Reading a minibinder's interface with MltG

The surface in question is a patch of helices, strands and loops on MltG, an endolytic transglycosylase from Spirochaetota, whose sequence here may represent a single domain. Aromatic, aliphatic and charged side chains lie close together on it, and an 88-residue minibinder covers them mainly with a strand, a loop and a helix.

Target sequence: MVDTFFEKAGESFKTLSPEKQKEVMILASIIEKEGKKDSERPIIASVFTNRLAKKILLESCATVIYAFEKKGIQKKRLLYRDLKIKSPFNTYLYPGLPPSPISSFGTVSLHAAMNPAETDYLYFVYKGNGEHIFTKTLKEHMAAYRQYILYQTQRK

Starting binder: DEEDARVVIQVELSGTSLRVAFVELDSNGDILEVLPFTFPVDPDEDPEDLAEAVAALFRALNLEADSVTYSSRPNSEDLLRAVRRELQ

A model of the two together, with the target as the first chain:
Amino acid sequence: MVDTFFEKAGESFKTLSPEKQKEVMILASIIEKEGKKDSERPIIASVFTNRLAKKILLESCATVIYAFEKKGIQKKRLLYRDLKIKSPFNTYLYPGLPPSPISSFGTVSLHAAMNPAETDYLYFVYKGNGEHIFTKTLKEHMAAYRQYILYQTQRK
Amino acid sequence: DEEDARVVIQVELSGTSLRVAFVELDSNGDILEVLPFTFPVDPDEDPEDLAEAVAALFRALNLEADSVTYSSRPNSEDLLRAVRRELQ
């Protein structure tokens, strides 16, 4: 039910300050675009909130794709040079959340933004089947990433 | 179709962003391919751990090269030296 968004998350959401409400909506829109499975959305939320707390760049491709869409350009995939687009939405250039939500979002993404999982993860990489491997350090991230590349190469 | 395949490993650590590029060159020094990456990082992380991550990425790409050279932006020379050690 569409109204469930307001009935289940809305009461807790309504107690937040207007500034916090905006931040939660922005974060939810990023989680919506970055996650594939609802079960992972609280963990994905924890990665972004952990990066924000450490003042590390979010580096979300979804925010860059949105920056292009605002200019009337639809990107199906990003090239490295695209990560340099000058936009307040570009989380590769500017720390913190973008200025406004980058998409609509469901109640699961809103709930995840309000109640992130309690992790120390800073990275995630796709492993297939709509799932990701979550890690704390770049070294661990590269080990997970390497396995994914090798797996894909061997299957071809 | 190169006689001497070369790869340049370029690294830059700037703020909370690690940029790595693997540049494949032909025998004339012309660019065949650029494989750029960017990762968010804590700039206070141990350079040896960051170097291990860069080396792992290079190995995962399975590039065939007769020689590897290294390049860095200013203020990233310590990271570059650590990467070089990891790939010896």

All structures and binding outcomes here come from computation, not experiment. Each trial makes one replacement in the working design, the best binder so far, and is judged against it.

We begin with V41→A. Binder V41, in a loop, only grazes target I56, Y123 and L138. Does the replacement tend to improve or spoil predicted binding?

Result: It spoils it badly, leaving no reliable model of the complex. Such light contacts hardly explain the loss. Valine may help shape the loop in a way the smaller alanine cannot.

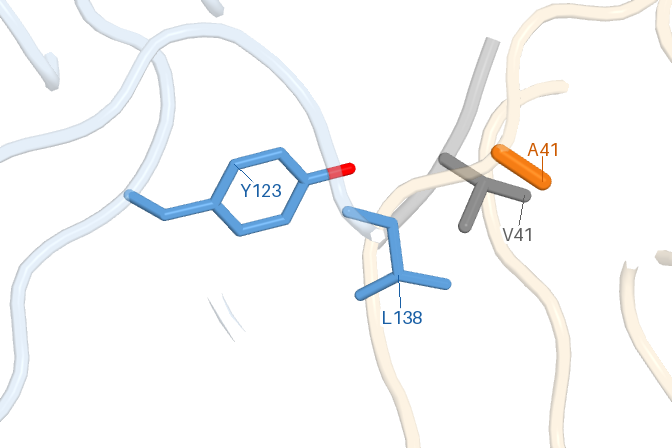
V41→A overlaid on the earlier pose near target Y123 and L138, with the old side chain gray, the new one orange and target residues blue. Only one of the repeated predictions is pictured each time, with dashes for its possible hydrogen bonds; some don't hold up in repeat predictions, and the text doesn't count them.

Binder L57, on the first helix, rests against target M142 and Y145. Would the L57→M variant be expected to bind better or worse than the working design?

Result: Worse. Methionine reaches the same residues, so the contacts alone do not explain it. Branched leucine perhaps fills this greasy spot more snugly than a flexible chain.

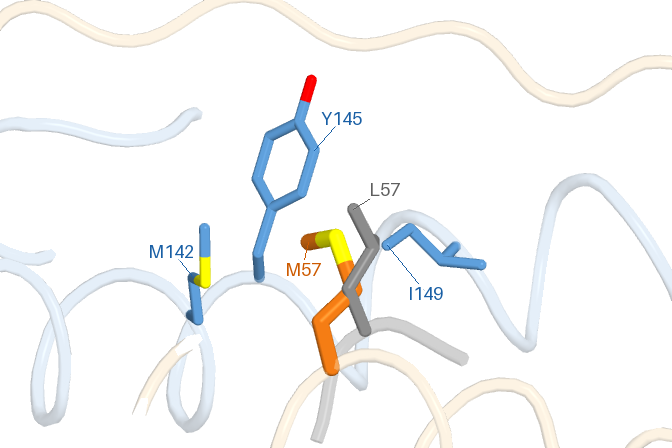
L57→M with target M142, Y145 and I149.

On the second strand, binder S17 forms a hydrogen bond with target E59. Does S17→D compromise modelled recognition of the target?

Result: Yes, severely, and no convincing pose emerges. Aspartate puts a negative charge where a hydroxyl met a glutamate, so repulsion is the likely cause.

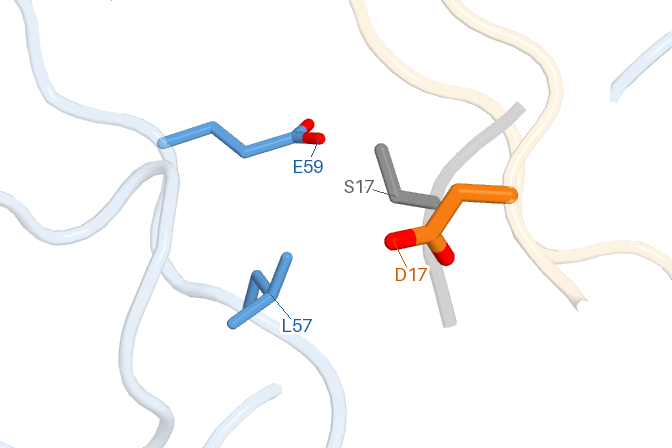
S17→D with target L57 and E59.

Binder N62 sits in a loop and makes no lasting contact with the target. Does N62→Q help or harm predicted binding?

Result: It helps, and Q62 enters the working design. Glutamine makes no lasting contact either, so the interface offers no direct explanation.

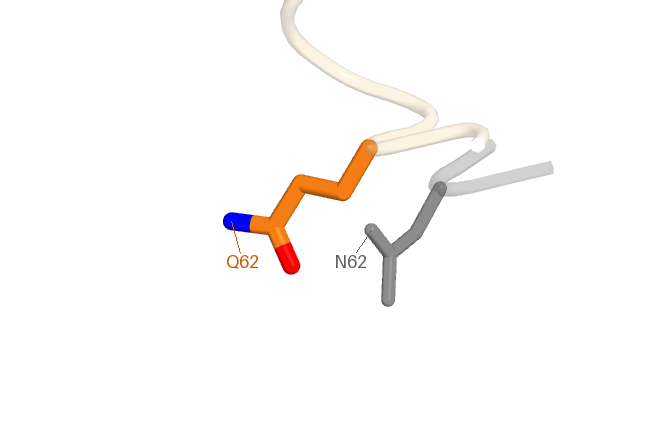
N62→Q, with no target residue near enough to draw.

In the working design, binder loop residue D42 forms a salt bridge with target K54 and lies against target I56. Should we expect D42→E to bind better or worse?

Result: Far worse, with no dependable pose. The charge is unchanged, which points to geometry: the longer side chain may not fit this stretch of loop against the target.

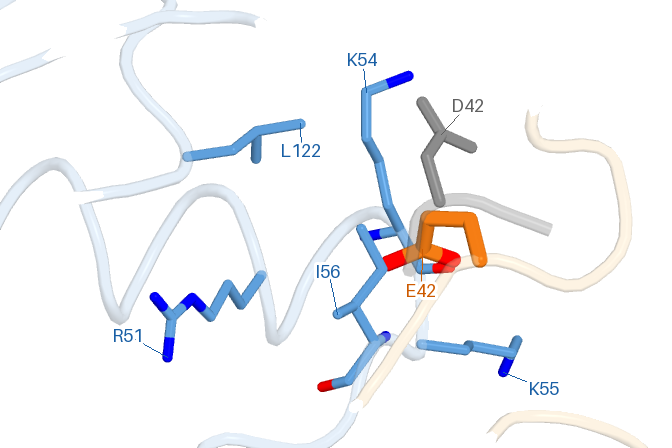
D42→E overlaid on the earlier pose, with target R51, K54, K55, I56 and L122.

Its neighbor in the binder, P43, also leans on target I56. Is predicted recognition compromised by P43→E?

Result: Yes, heavily, and the binder finds no settled placement. Glutamate probably relaxes a loop that proline holds stiff, while setting a charge beside a hydrophobic residue.

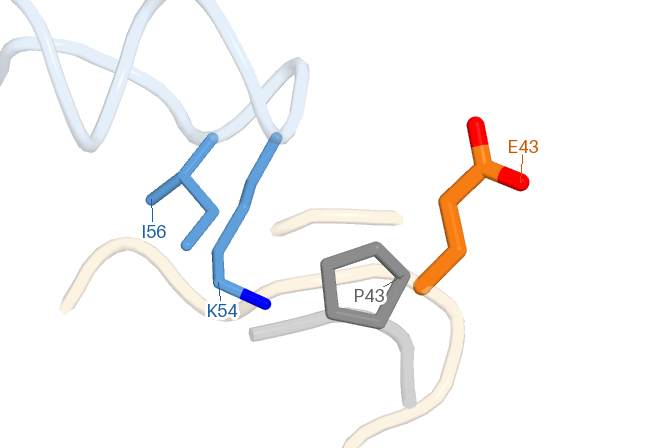
P43→E overlaid on the earlier pose, with target K54 and I56.

Return to binder L57 and its partners, target M142 and Y145. Does L57→K tend to improve or spoil modelled binding?

Result: It spoils it greatly, yielding no credible complex. Burying lysine's charge against these residues is probably costly. Since uncharged methionine also falls short, both shape and hydrophobicity seem to matter here.

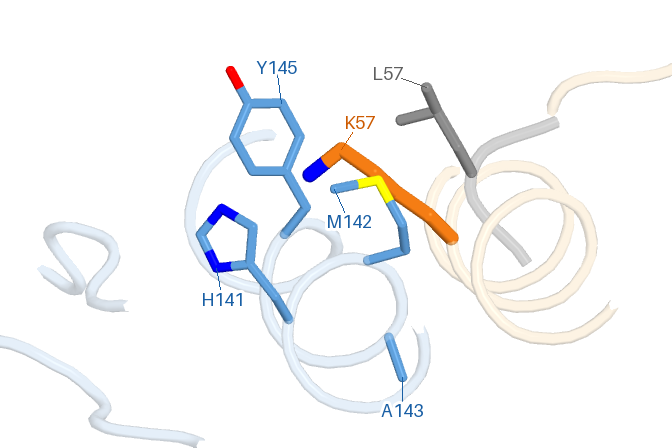
L57→K overlaid on the earlier pose, with target H141, M142, A143 and Y145.

Binder A53, on the first helix, sits against target L138 and K139. Would A53→G be predicted to bind better or worse?

Result: Better, and G53 joins Q62 in the working design. Glycine only brushes target K139 and M142, but binder L18 now reaches target L138 and M142. Binder T16 trades its hydrogen bond to the backbone of target L57 for packing against that residue. Removing the methyl group may let the surfaces settle together differently, outweighing glycine's usual cost in a helix.

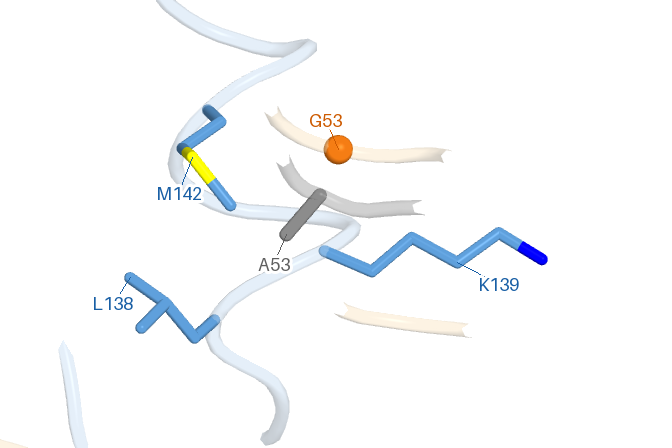
A53→G with target L138, K139 and M142.

On the third strand, binder T38 nestles against target Y80 and Y92. Does T38→D compromise predicted recognition?

Result: Yes, drastically, and no pose can be trusted. Aspartate offers the aromatic rings little nonpolar surface, and its charge probably conflicts with nearby target E59.

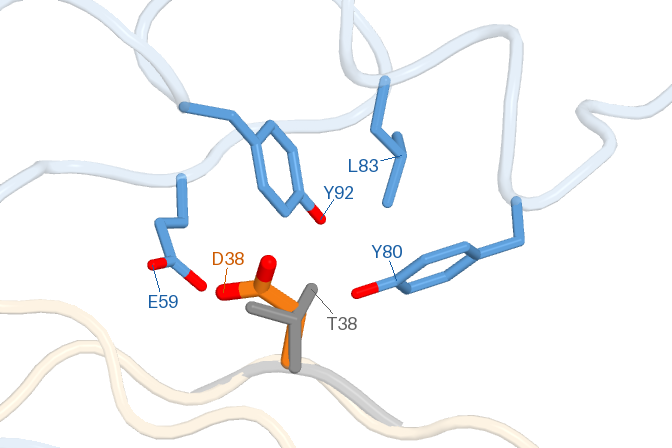
T38→D with target E59, Y80, L83 and Y92.

Binder A56, on the first helix, meets target A143. Does A56→Q improve or spoil computed binding?

Result: It spoils it. Glutamine only skims target K139, A143 and R146, while binder E45 loses its packing with target T137 and L138 and its hydrogen bond to the backbone of target K139. The larger side chain may push the helix away, disturbing the preceding loop.

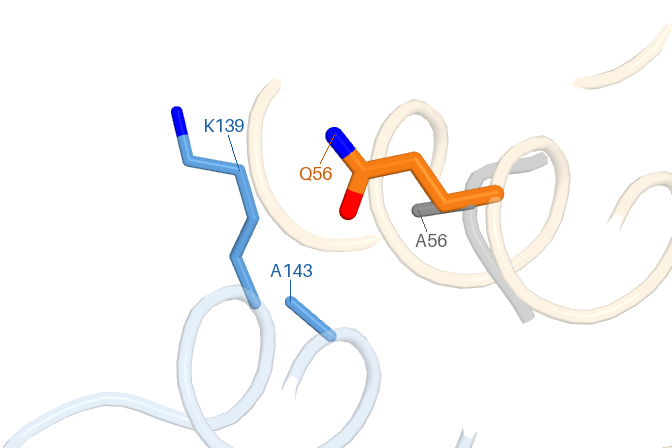
A56→Q with target K139 and A143.

Farther along that helix, binder L61 touches target I149. Would L61→D be expected to bind better or worse than the working design?

Result: Much worse, without a reliable pose. A carboxylate is a poor partner for isoleucine, and it may also destabilize the end of the binder's helix.

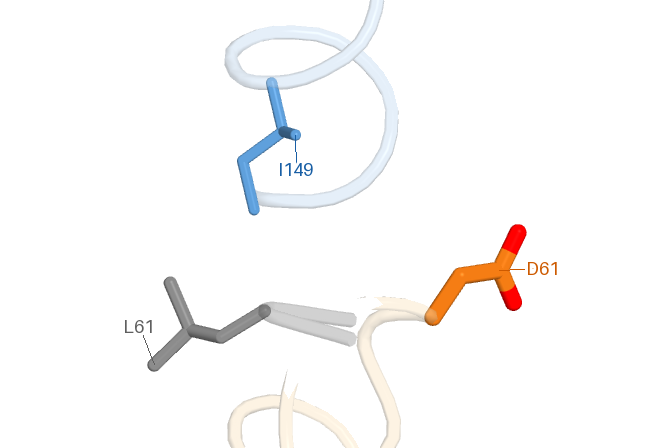
L61→D overlaid on the earlier pose, with target I149.

Earlier in the helix, binder L50 lies against target L138. Does L50→I compromise modelled recognition?

Result: No, recognition improves, and I50 is carried forward with G53 and Q62. Isoleucine touches the same target leucine, so no new partner explains the gain. Its different branching may simply fit better.

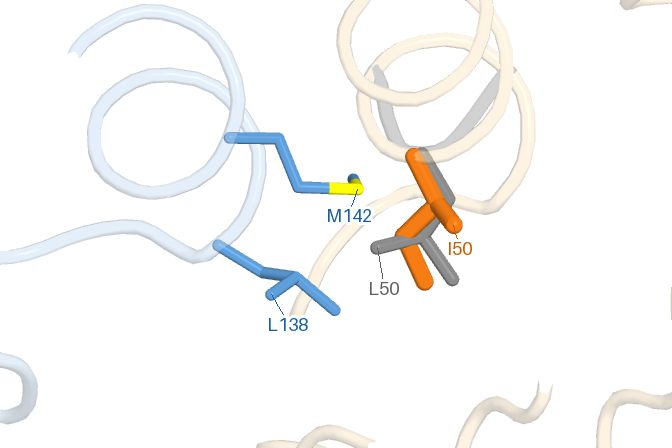
L50→I with target L138 and M142.

Consider binder T38 again, against target Y80 and Y92. Does T38→R tend to improve or spoil predicted binding?

Result: It seems to do neither, so threonine stays. Arginine keeps both tyrosine contacts, and adds a salt bridge to target E59 and a hydrogen bond to the backbone of target Y92. The cost of desolvating and ordering a long side chain may cancel those gains. The contrast with aspartate suggests that this site accepts positive charge but resists negative charge.

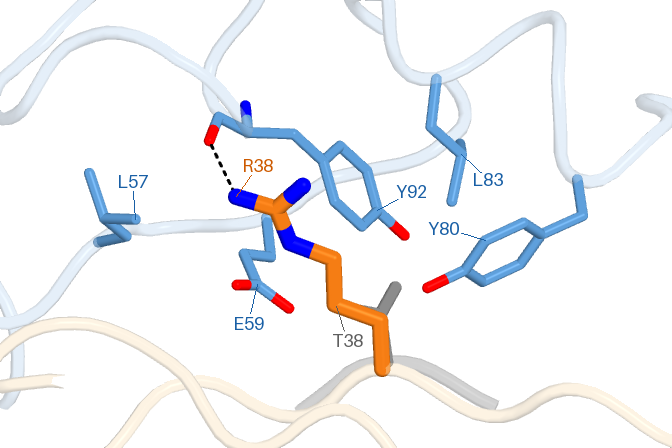
T38→R with target L57, E59, Y80, L83 and Y92.

Binder E45, in the loop before the first helix, packs against target T137 and L138 and forms hydrogen bonds to the backbone of target L138 and K139. Would E45→I be predicted to bind better or worse?

Result: Worse. Isoleucine merely grazes target L138. Binder L18 loses target L138 and M142, and binder D42 loses target I56. New hydrogen bonds from binder R19 to target Y80 and binder Q62 to target R146, plus packing of binder V41 on target L138, do not compensate. Glutamate probably anchors the loop through backbone bonds that a hydrocarbon side chain cannot make.

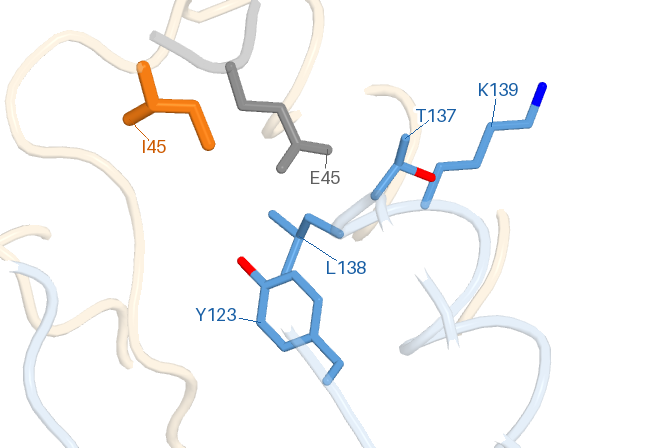
E45→I with target Y123, T137, L138 and K139.

Now back to binder L61, which touches target I149. Does L61→T compromise predicted recognition?

Result: No, recognition is essentially unaffected, and leucine remains. Threonine has no persistent target contact, so packing against I149 appears dispensable. Aspartate's penalty therefore probably comes from what it introduces, most obviously charge, more than from the missing leucine.

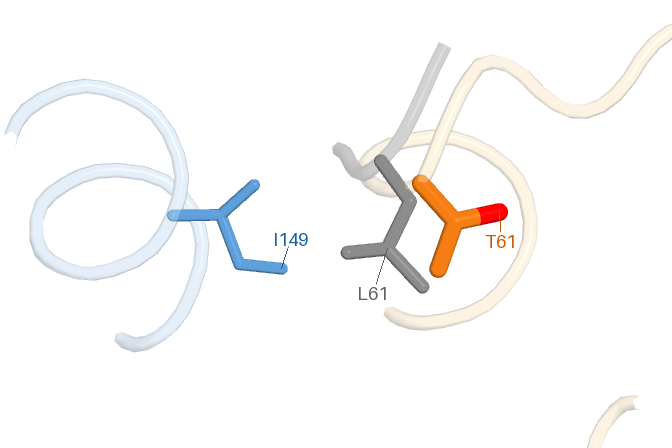
L61→T with target I149.

Binder D42 now pairs with target K54 and rests on target I56 and L122. Does D42→G help or harm modelled binding?

Result: Neither appreciably, and aspartate is kept. Glycine lightly touches target I56 and Y123. Binder D44 also loses its salt bridge to target K54, and binder E45 loses target T137 and its bond to the backbone of target K139. These links are evidently not all essential, perhaps because glycine lets the loop adjust. That supports crowding as the trouble with glutamate at position 42.

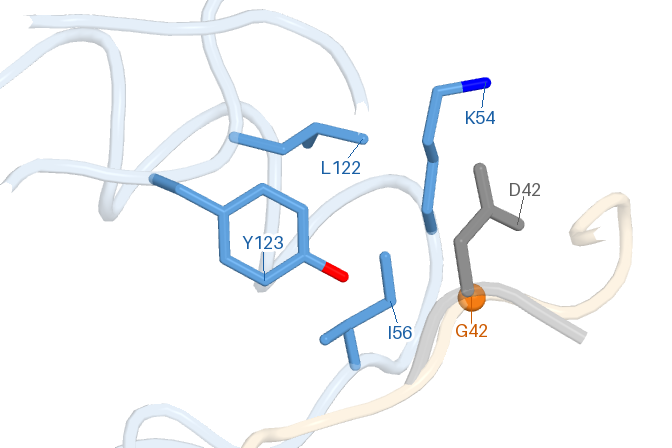
D42→G with target K54, I56, L122 and Y123.

On the third strand, binder P36 lies against target Y80. Would P36→M be expected to bind better or worse?

Result: About the same, so proline stays. Methionine meets the same tyrosine, suggesting that either nonpolar side chain serves.

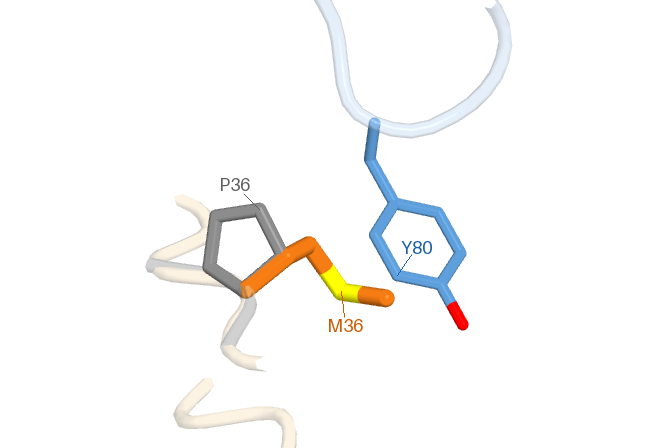
P36→M with target Y80.

Take binder E45 again, lying against target T137 and L138 and bonded to the backbone of target L138 and K139. Does E45→L compromise predicted recognition?

Result: Yes, recognition suffers. Leucine makes only glancing contact with target L138. Binder R19 gains a hydrogen bond to target Y80 and binder V41 packs against target L138, but binder L18 loses target M142 and binder D42 loses target I56 and L122. With differently branched hydrophobic residues both falling short, the missing polar anchor is the likeliest cause.

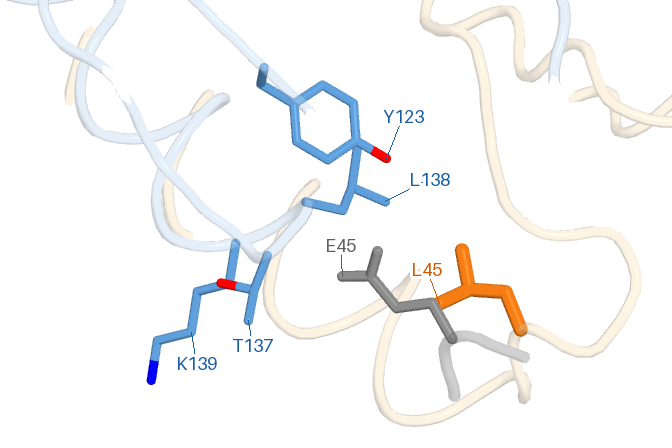
E45→L with target Y123, T137, L138 and K139.

The best design overall carries L50→I/A53→G/N62→Q. It is predicted to bind far better than the starting binder, and its interface is modelled with confidence.

Final binder: DEEDARVVIQVELSGTSLRVAFVELDSNGDILEVLPFTFPVDPDEDPEDIAEGVAALFRALQLEADSVTYSSRPNSEDLLRAVRRELQ

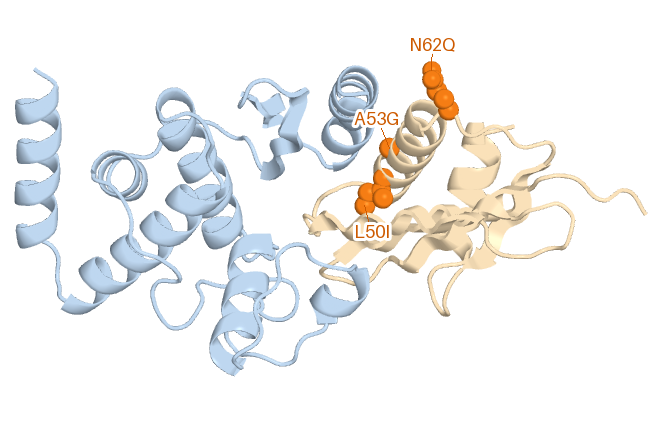
The whole final complex, with the target pale blue, the binder pale orange and side chains that differ from the start as orange spheres.

What does this target want from a binder? The predictions favor closely fitted hydrophobic side chains over target L138, M142 and Y145, supplied by binder L18, F37, F39, I50, V54 and L57. Among these, the trials favor isoleucine over leucine at 50, and leucine over methionine or lysine at 57; the others are untested. The binder's helix does best with small residues facing the target, glycine at 53 and alanine at 56. Glutamine is preferred to asparagine at 62, for reasons the contacts leave open.

Along the binder's strand, proline or methionine at 36 suits target Y80, and threonine or arginine at 38 suits target Y80 and Y92. Binder P40, also untested, bonds through its backbone to target Y123. In the binder's loop, the predictions favor keeping V41 and P43, aspartate or glycine at 42, and glutamate at 45 to meet the target's backbone.

They argue against aspartate at binder positions 17 and 38, near target E59, and at 61, beside target I149. Also disfavored are alanine at 41, glutamate at 42 or 43, glutamine at 56, and isoleucine or leucine at 45. On this surface, predicted binding appears to depend more on fit and the placement of charge than on adding contacts.